User: The target is a methyltransferase domain-containing protein.

Target sequence: MDHNDSEEDPTSDYGDSIATSEFTSVNTRELYSYEHGRRYQGFLRGRYGLPNDDAEQVREGLKHKLYLDYLMDGELFLAPIGDNPQKIVDLGTGVGMWAQDVAENFPSARVIGTDLSPIQPHWTPPNVEFRVEDLEDENRPWTSIYADADLIHVRALLQTLRKPRQLLERAFEKLKPGAWIEIHEIVPFVFSDDDTAGYDHPMNKFYRLVEGPFTELYGWNLRFPFQIVQTVADVGFINVNERHSFTPVGRWHQEAKMREMGIFTQNILEDWATAMLDRPSIMGLTEEEAHELWHSIFETFNNTRIHAQLDWIDCWAQKPL

Starting minibinder: MRRRPRPRNRDGDDPSETVRSQIAALEKIMEKLERWSDDDDGPEVDRVLEALREYEEWLRRRA

Co-folded model of the target and the binder:
């Protein structure tokens, strides 16, 4: 019952015969990963490093609901941009959940969402425009469509960029004077207050195994969230705000609302680990080693004696007048 | 305004089929969580499921 071939020709789809010939000797594991029903972005094949299929998009939706319903107290952004914004930009918009919610709440605003992949839904509010662009292309400056923004929103993007500082510099240039950037990221590595989730926790082993190879292959900077506030200040932003929210991972917390956040966080991390361990050779793992690590992650997140937590950083900052 | 035929893309997707596939993936997560509802923290699981049903409804409006 191999579902991953139900789309028939994943590696030879349309133009993918090039990818098949280019990757036959080197990318056999990518072919097998595609046969597990995972799709990778086709615009810049192999560059992003994560699947962009429907399971990945559901994880983005889980994050959006966790932010909206728990971390943000029902607000879509923290930056004080007033009640009548005219232009809002969402970088790395994914399926466009945030952008569409903003567009519905601010019908007089023009909302522009940008992503590497054309994964946004067919129907959109009339004030939303989605664009497929590589935001790091040095030979393609950002167009004037992004100029004079009242808010530039960046969620779950900067860790996957080769030059996250350069992206922030470009955002600074496109903001109106006095307008805001807002950034939301997961700070890597789980922790605990009571030594039950430390260096040897399987999720932290997983983070360490991902970092090197994904930096080398895809330019990721997994630890960039530790540098966000300083980088935003160095670019020239003022009134730099920093907020941290800690969620449990799993259902161990004594407070009901914290357990709810723990359910979301557990599923977000499990799906991410599953997606990454689907290509174990990239991390120098055999398939057996990847399965053992995967199983350990799932086991420890279900063990209520392990009090793992995850840090969610929010940063919002203003372009000077 | 006339709809343009969608050019054949890299995987031949119809955007409406993509949204329906996202709904199916979400429903699998919800089924997993429904099995947790019988545990001691069932009310917390049920509140998370309520949030996911809101997300599912969001997707369906865009199918």
């Amino acid at each position: 019952m191999d579902h991953n071939d139900s789309e028939e020709d994943p590696t030879s789809d349309y133009g993918d015969s090039i990818a098949t010939s280019e990757f036959t000797s080197v990318n056999t594991r990518e072919l097998y990963s595609y046969e597990h029903g995972r799709r990778y972005q086709g615009f810049l094949r192999g560059r992003y490093g994560l699947p962009n299929d429907d399971a990945e998009q559901v994880r983005e939706g889980l994050k959006h609901k966790l932010y909206l319903d728990y971390l943000m107290d029902g607000e879509l952004f923290l930056a004080p941009i007033g009640d009548n914004p005219q232009k809002i930009v969402d970088l790395g918009t994914g399926v466009g959940m945030w952008a569409q919610d903003v567009a519905e709440n601010f019908p007089s605003a023009r909302v522009i969402g940008t992503d590497l992949s054309p994964i946004q839904p067919h129907w959109t509010p009339p004030n939303v425009e989605f664009r497929v662009e590589d935001l790091e292309d040095e030979n393609r400056p950002w167009t004037s469509i992004y100029a004079d923004a009242d808010l530039i929103h960046v969620r779950a993007l900067l860790q996957t960029l080769r030059k996250p500082r350069q992206l922030l510099e470009r955002a600074f240039e496109k903001l109106k004077p006095g307008a805001w950037i807002e950034i939301h990221e997961i700070v890597p590595f789980v922790f605990s207050d009571d030594d039950t989730a430390g260096y040897d926790h399987p999720m932290n082993k997983f983070y360490r195994l991902v970092e090197g190879p994904f930096t080398e292959l895809y330019g990721w900077n997994l630890r960039f969230p530790f540098q966000i506030v300083q980088t935003v200040a160095d670019v020239g932003f003022i009134n730099v705000n920093e907020r941290h929210s800690f969620t449990p991972v799993g259902r161990w917390h004594q407070e009901a609302k914290m357990r709810e956040m723990g359910i979301f966080t557990q599923n977000i991390l499990e799906d991410w680990a599953t997606a990454m361990l689907d290509r174990p050779s990239i991390m120098g793992l055999t398939e057996e080693e990847a399965h053992e690590l995967w199983h350990s992650i799932f086991e420890t997140f279900n063990n209520t004696r392990i009090h793992a937590q995850l840090d969610w950083i929010d940063c919002w900052a203003q372009k000077p007048l | 305004m006339r709809r343009r035929p969608r050019p054949r893309n890299r995987d031949g997707d119809d955007p409406s089929e993509t949204v329906r596939s996202q709904i199916a993936a979400l429903e699998k997560i919800m089924e997993k969580l429904e099995r947790w509802s019988d545990d001691d923290d069932g009310p917390e699981v049920d509140r998370v499921l309520e949030a996911l049903r809101e997300y599912e409804e969001w997707l369906r409006r865009r199918a």

Model: All structures here are predicted, and every verdict on binding comes from computed assessments of their interfaces rather than from measurement.

User: What do Lys28Arg and Ala51Ser do to the binder?

Model: The variant ranks better and becomes the reference, keeping both substitutions. In helix 2, Ala51 only grazes the target, whereas Ser51 donates a hydrogen bond to target Asp69 and rests against Phe264. Position 28 has no stable contact either way, so the added hydroxyl is the likelier cause, though it is not tested alone.

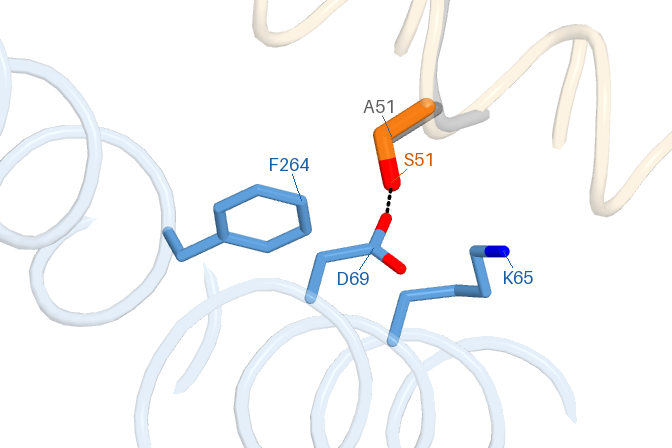
Ala51Ser beside target Lys65, Asp69 and Phe264, with the old side chain gray, the new one orange and target residues blue. The close-ups each come from a single predicted structure, whose polar contacts are dashed; the description keeps to bonds found in a majority of the models.

User: What about Arg4Leu with Pro15Ser?

Model: The ranking is essentially unchanged, so the reference stays. Position 4, in the binder's N-terminal loop, forms no lasting contact with either side chain. In helix 1, serine lies against target His122 just as proline does, suggesting that the ring is dispensable.

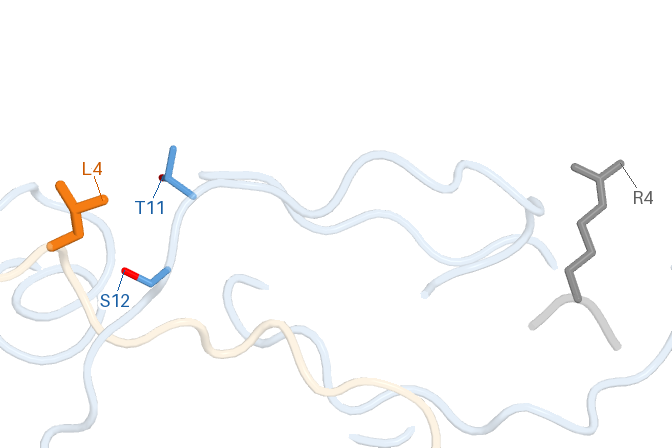
Arg4Leu with target Thr11 and Ser12, the old binder superimposed on the new pose.

User: And Asp11Pro with Trp36Leu?

Model: The predicted effect is negative, and neither is kept. Trp36, in binder helix 1, spreads its broad ring across target Arg251, Ile263 and Gln266, while leucine only brushes Arg251. That lost surface may matter. However, Pro11 could also alter the loop's shape, even though this position has no consistent target contact.

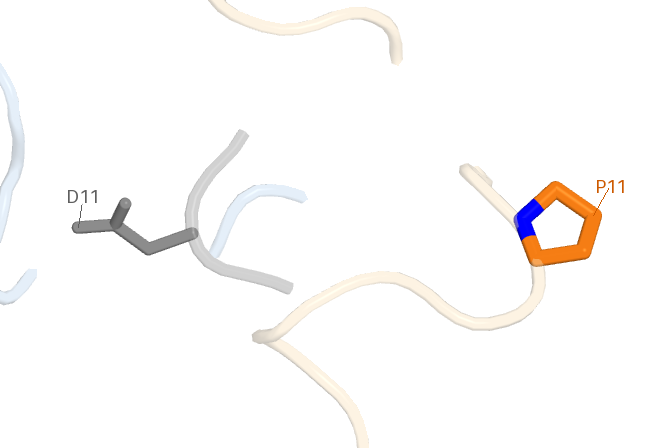
Asp11Pro, with the old binder overlaid on the new pose and no target residue near enough to draw.

User: How does Leu26Val with Arg47Glu fare?

Model: It ranks far worse than the reference. Arg47, in binder helix 2, forms a salt bridge with target Glu260, and glutamate replaces that attraction with neighbouring negative charges. In helix 1, the shorter Val26 hardly reaches target Val58, which leucine sits against. Both changes plausibly contribute.

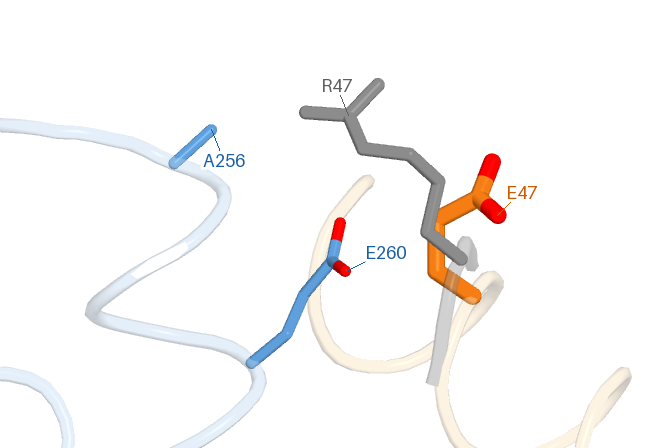
Arg47Glu beside target Ala256 and Glu260.

User: What happens with Arg6Gln and Asp41Leu?

Model: Predicted affinity is much lower, so both are dropped. Asp41, in the loop between the binder's helices, pairs with the positive charge of target Arg251. Leucine still touches that arginine but cannot form a salt bridge. Since position 6 has no persistent contact, the missing charge pair is the more probable explanation.

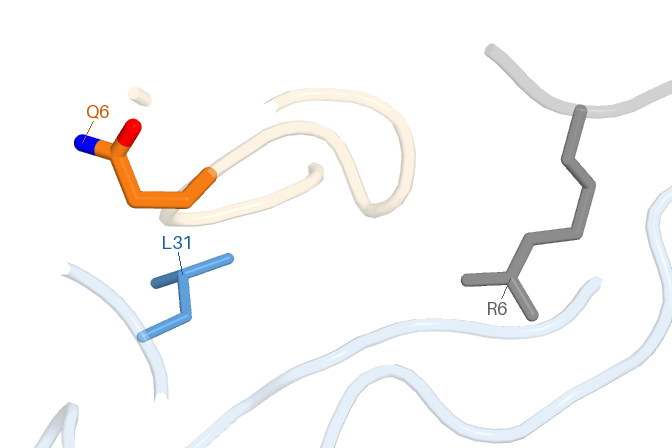
Arg6Gln with target Leu31, the old binder superimposed on the new pose.

User: What is the outcome of Met1Ala with Glu44Trp?

Model: This pair is predicted to impair binding greatly and is set aside. Glu44, in binder helix 2, lies along target Ala256, Arg259 and Glu260, forming a salt bridge with Arg259. Tryptophan instead contacts Arg251, Arg259 and Ile263, and binder Asp39 and Asp41 lose their salt bridges to target Arg251. Its bulk may disrupt that charged cluster. Position 1 has no stable contact in either form.

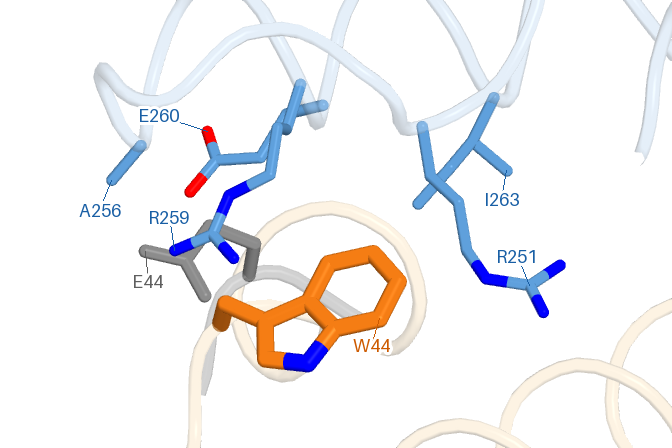
Glu44Trp among target Arg251, Ala256, Arg259, Glu260 and Ile263.

User: How about Arg4Leu with Ala25Ile?

Model: Predicted affinity is higher, and the reference takes on both substitutions. In helix 1, Ala25 scarcely reaches target Asp54, Ala55 and Val58, but isoleucine's larger nonpolar side chain settles against them. Binder Gln22 also gains a hydrogen bond to target Asp54. Leu4 still has no lasting contact and was part of a neutral pair earlier, so filling the space at position 25 probably explains the gain.

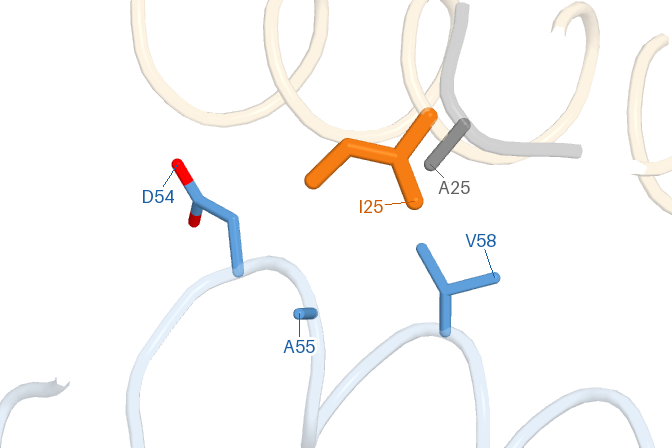
Ala25Ile against target Asp54, Ala55 and Val58.

User: What do Arg3Gly and Pro7Gln change?

Model: The predicted effect is neutral, and neither is carried forward. Both sit in the binder's N-terminal loop and have no dependable hold on the target before or after, which may be why extra flexibility and a lost charge matter little.

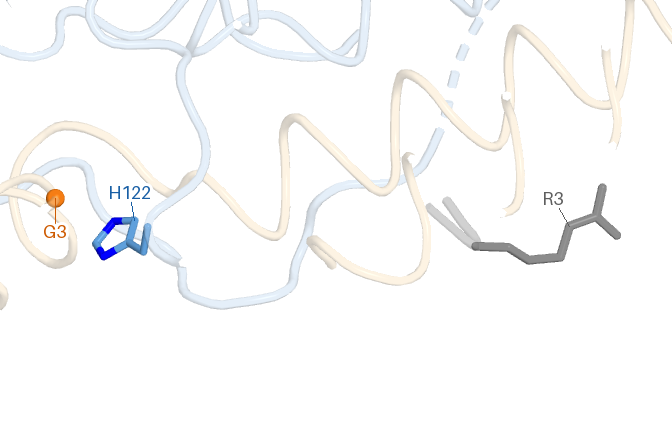
Arg3Gly with target His122, the old binder overlaid on the new pose.

User: And Pro15Ser together with Leu33Ile?

Model: This variant ranks about level with the reference, which stays. In binder helix 1, Ser15 keeps the contact with target His122 and adds a hydrogen bond to its backbone. Ile33, similar in size to leucine, retains target Ile263 and also reaches Asn267. The added contacts bring no clear predicted benefit.

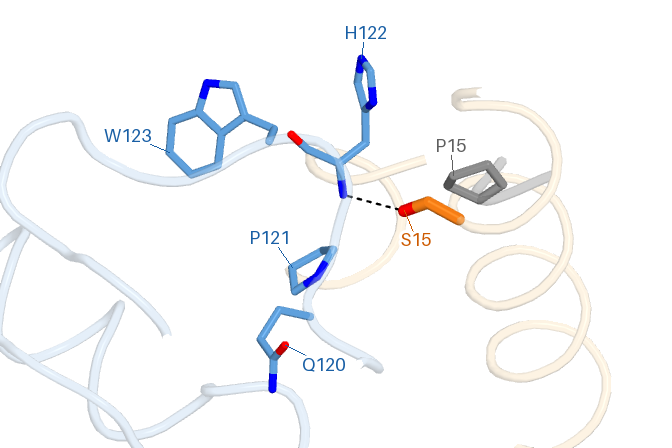
Pro15Ser beside target Gln120, Pro121, His122 and Trp123.

User: What comes of Glu54Ile with Tyr55Ile?

Model: It ranks worse and is not kept. In binder helix 2, Ile54 removes a negative charge near target Asp69 but also gives up glutamate's salt bridge to Lys65. Tyr55 hydrogen-bonds to the backbone of target Gln57 and contacts Val58, Gly61, Lys65 and Met97. Isoleucine, shorter and lacking a hydroxyl, touches Gly61, Leu62 and Lys65 without that bond. Either polar loss could be responsible.

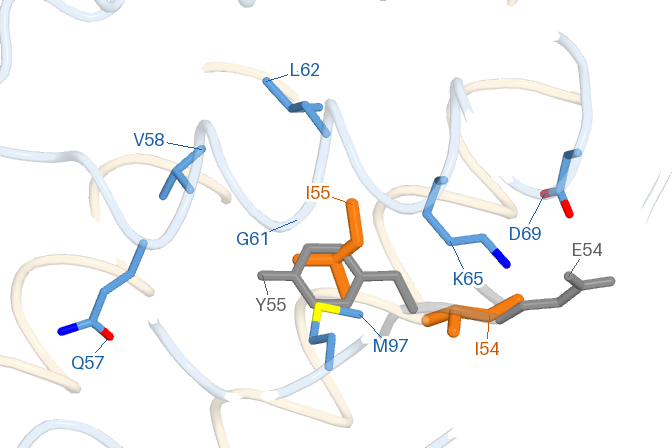
Glu54Ile and Tyr55Ile with target Gln57, Val58, Gly61, Leu62, Lys65, Asp69 and Met97.

User: How do Glu44Arg and Arg47Leu compare?

Model: The predicted effect is strongly negative, so the reference stands. Binder Arg44 brings a positive charge to the site beside target Arg259 and makes only glancing contact. Binder Leu47 touches target Glu260 but has no charge to pair with it. The binder adopts a different pose, perhaps because both salt bridges disappear together.

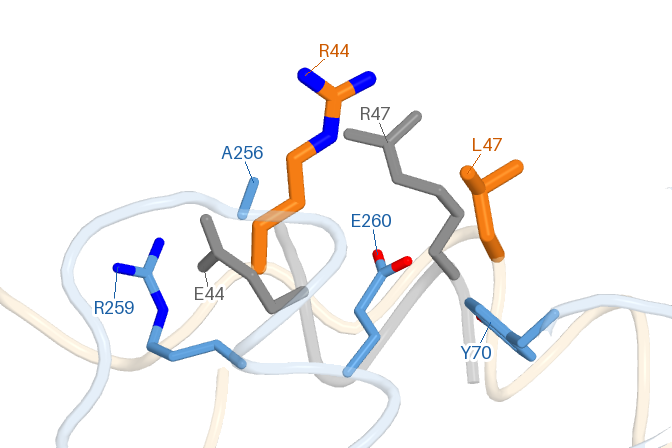
Glu44Arg and Arg47Leu near target Tyr70, Ala256, Arg259 and Glu260.

User: What about Trp36Leu with Ala63Leu?

Model: There is little change in ranking, and neither is adopted. Leu36 again merely skims target Arg251, and binder Lys32 and Asp39 lose their polar links to the target. The binder's last residue has no stable contact either way. The contacts do not explain this tolerance, which weakens the case against Leu36 in the Asp11Pro variant, although the reference has since changed.

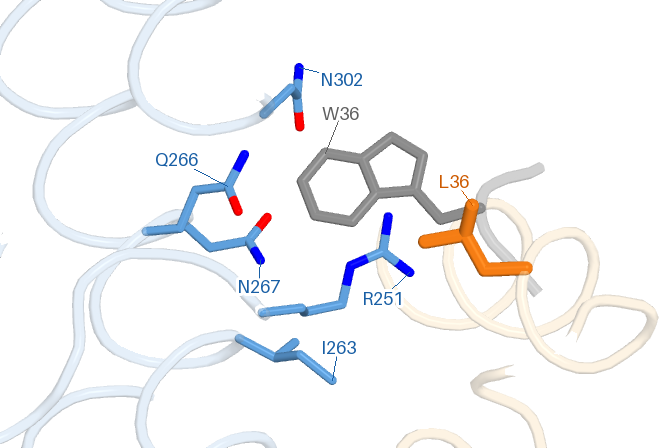
Trp36Leu with target Arg251, Ile263, Gln266, Asn267 and Asn302.

User: What do Met1Lys and Glu44Ile do?

Model: Predicted affinity is about the same, leaving the reference in place. Binder position 1 remains disengaged. Ile44 loses the salt bridge but preserves glutamate's contacts with target Ala256, Arg259 and Glu260. Set beside tryptophan and arginine, this suggests that fitting the site matters more than carrying a negative charge.

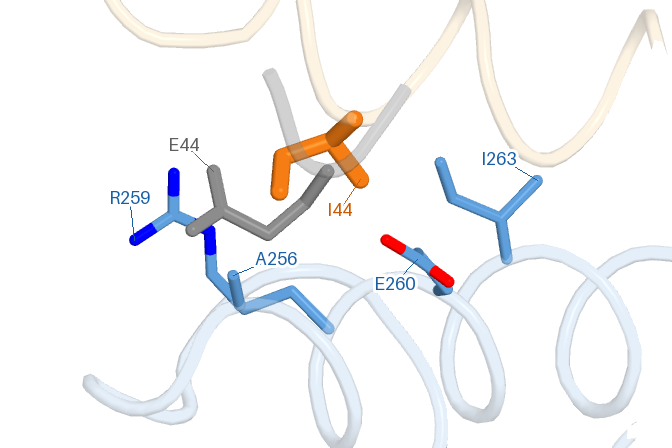
Glu44Ile beside target Ala256, Arg259, Glu260 and Ile263.

User: And Lys32Tyr with Arg62Glu?

Model: They are predicted to impair binding severely and are discarded. In binder helix 1, Lys32 bonds to target Asn267 and Glu270, whereas tyrosine finds no regular partner. At the end of helix 2, Arg62 hydrogen-bonds to target Gln100 and pairs with Glu104, while glutamate lies against Pro121 and Trp123 instead. Losing positive charges opposite acidic residues probably hurts, though their shares cannot be separated.

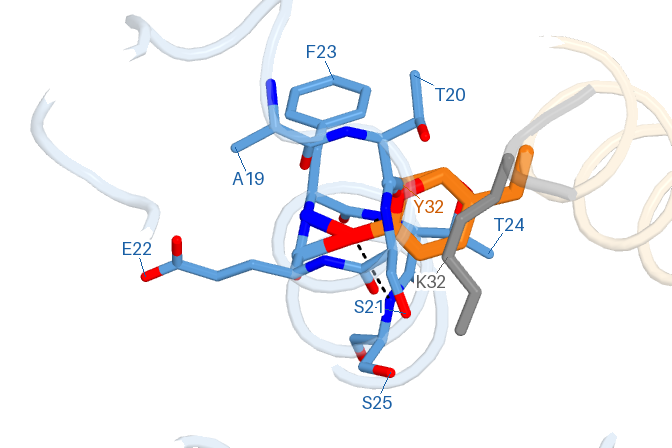
Lys32Tyr with the target stretch from Ala19 to Ser25.

User: How does Glu44Lys with Arg47Gln turn out?

Model: The variant ranks worse and is not retained. Binder Lys44 leaves glutamate's site and only brushes target Ile263, while Gln47 touches target Glu260 without a salt bridge. Binder Lys32 also loses its polar contacts. Poor fit at 44 and lost charge at 47 may both contribute.

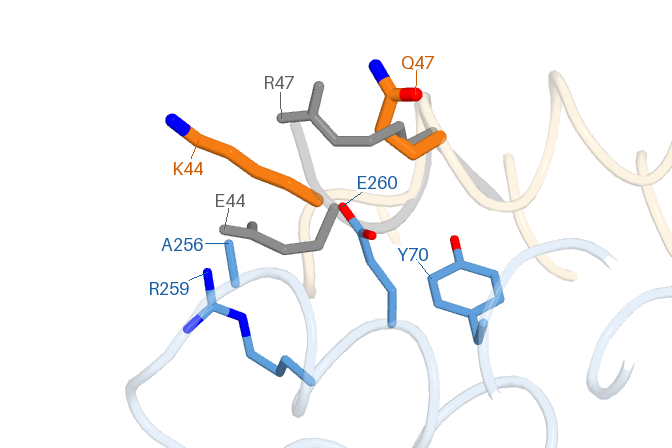
Glu44Lys and Arg47Gln near target Tyr70, Ala256, Arg259 and Glu260.

User: Which design is best overall?

Model: The reference carrying Arg4Leu, Ala25Ile, Lys28Arg and Ala51Ser ranks far better than the start, and its interface is predicted with confidence.

Final sequence: MRRLPRPRNRDGDDPSETVRSQIAILERIMEKLERWSDDDDGPEVDRVLESLREYEEWLRRRA

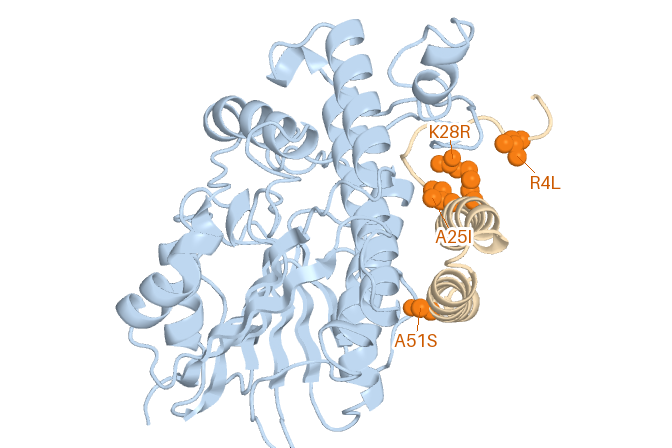
The final complex, with the target pale blue, the binder pale orange and side chains that differ from the start as orange spheres.

User: What does this target want from a binder?

Model: The predictions favor two helices with close nonpolar packing and complementary charges. The likeliest gains come from building out alanines that hardly reach the target: a larger hydrophobe at binder position 25 against target Ala55 and Val58, and a small hydrogen-bond donor at 51 facing target Asp69.

They also favor keeping the binder's Leu26 against target Val58, Tyr55 reaching the backbone of target Gln57, and acidic side chains at 41 and 54 opposite target Arg251 and Lys65. Positive side chains at binder positions 32, 47 and 62 suit target Glu270, Glu260 and Glu104, respectively. These preferences are inferred from paired substitutions.

Binder position 44 accepts glutamate or isoleucine, while variants with tryptophan or a positive charge there rank worse. Evidence for Trp36 is mixed, and the N-terminal loop appears to offer little. The main things to avoid are acids facing the target's acids and bulk that disturbs the salt bridges around target Arg251.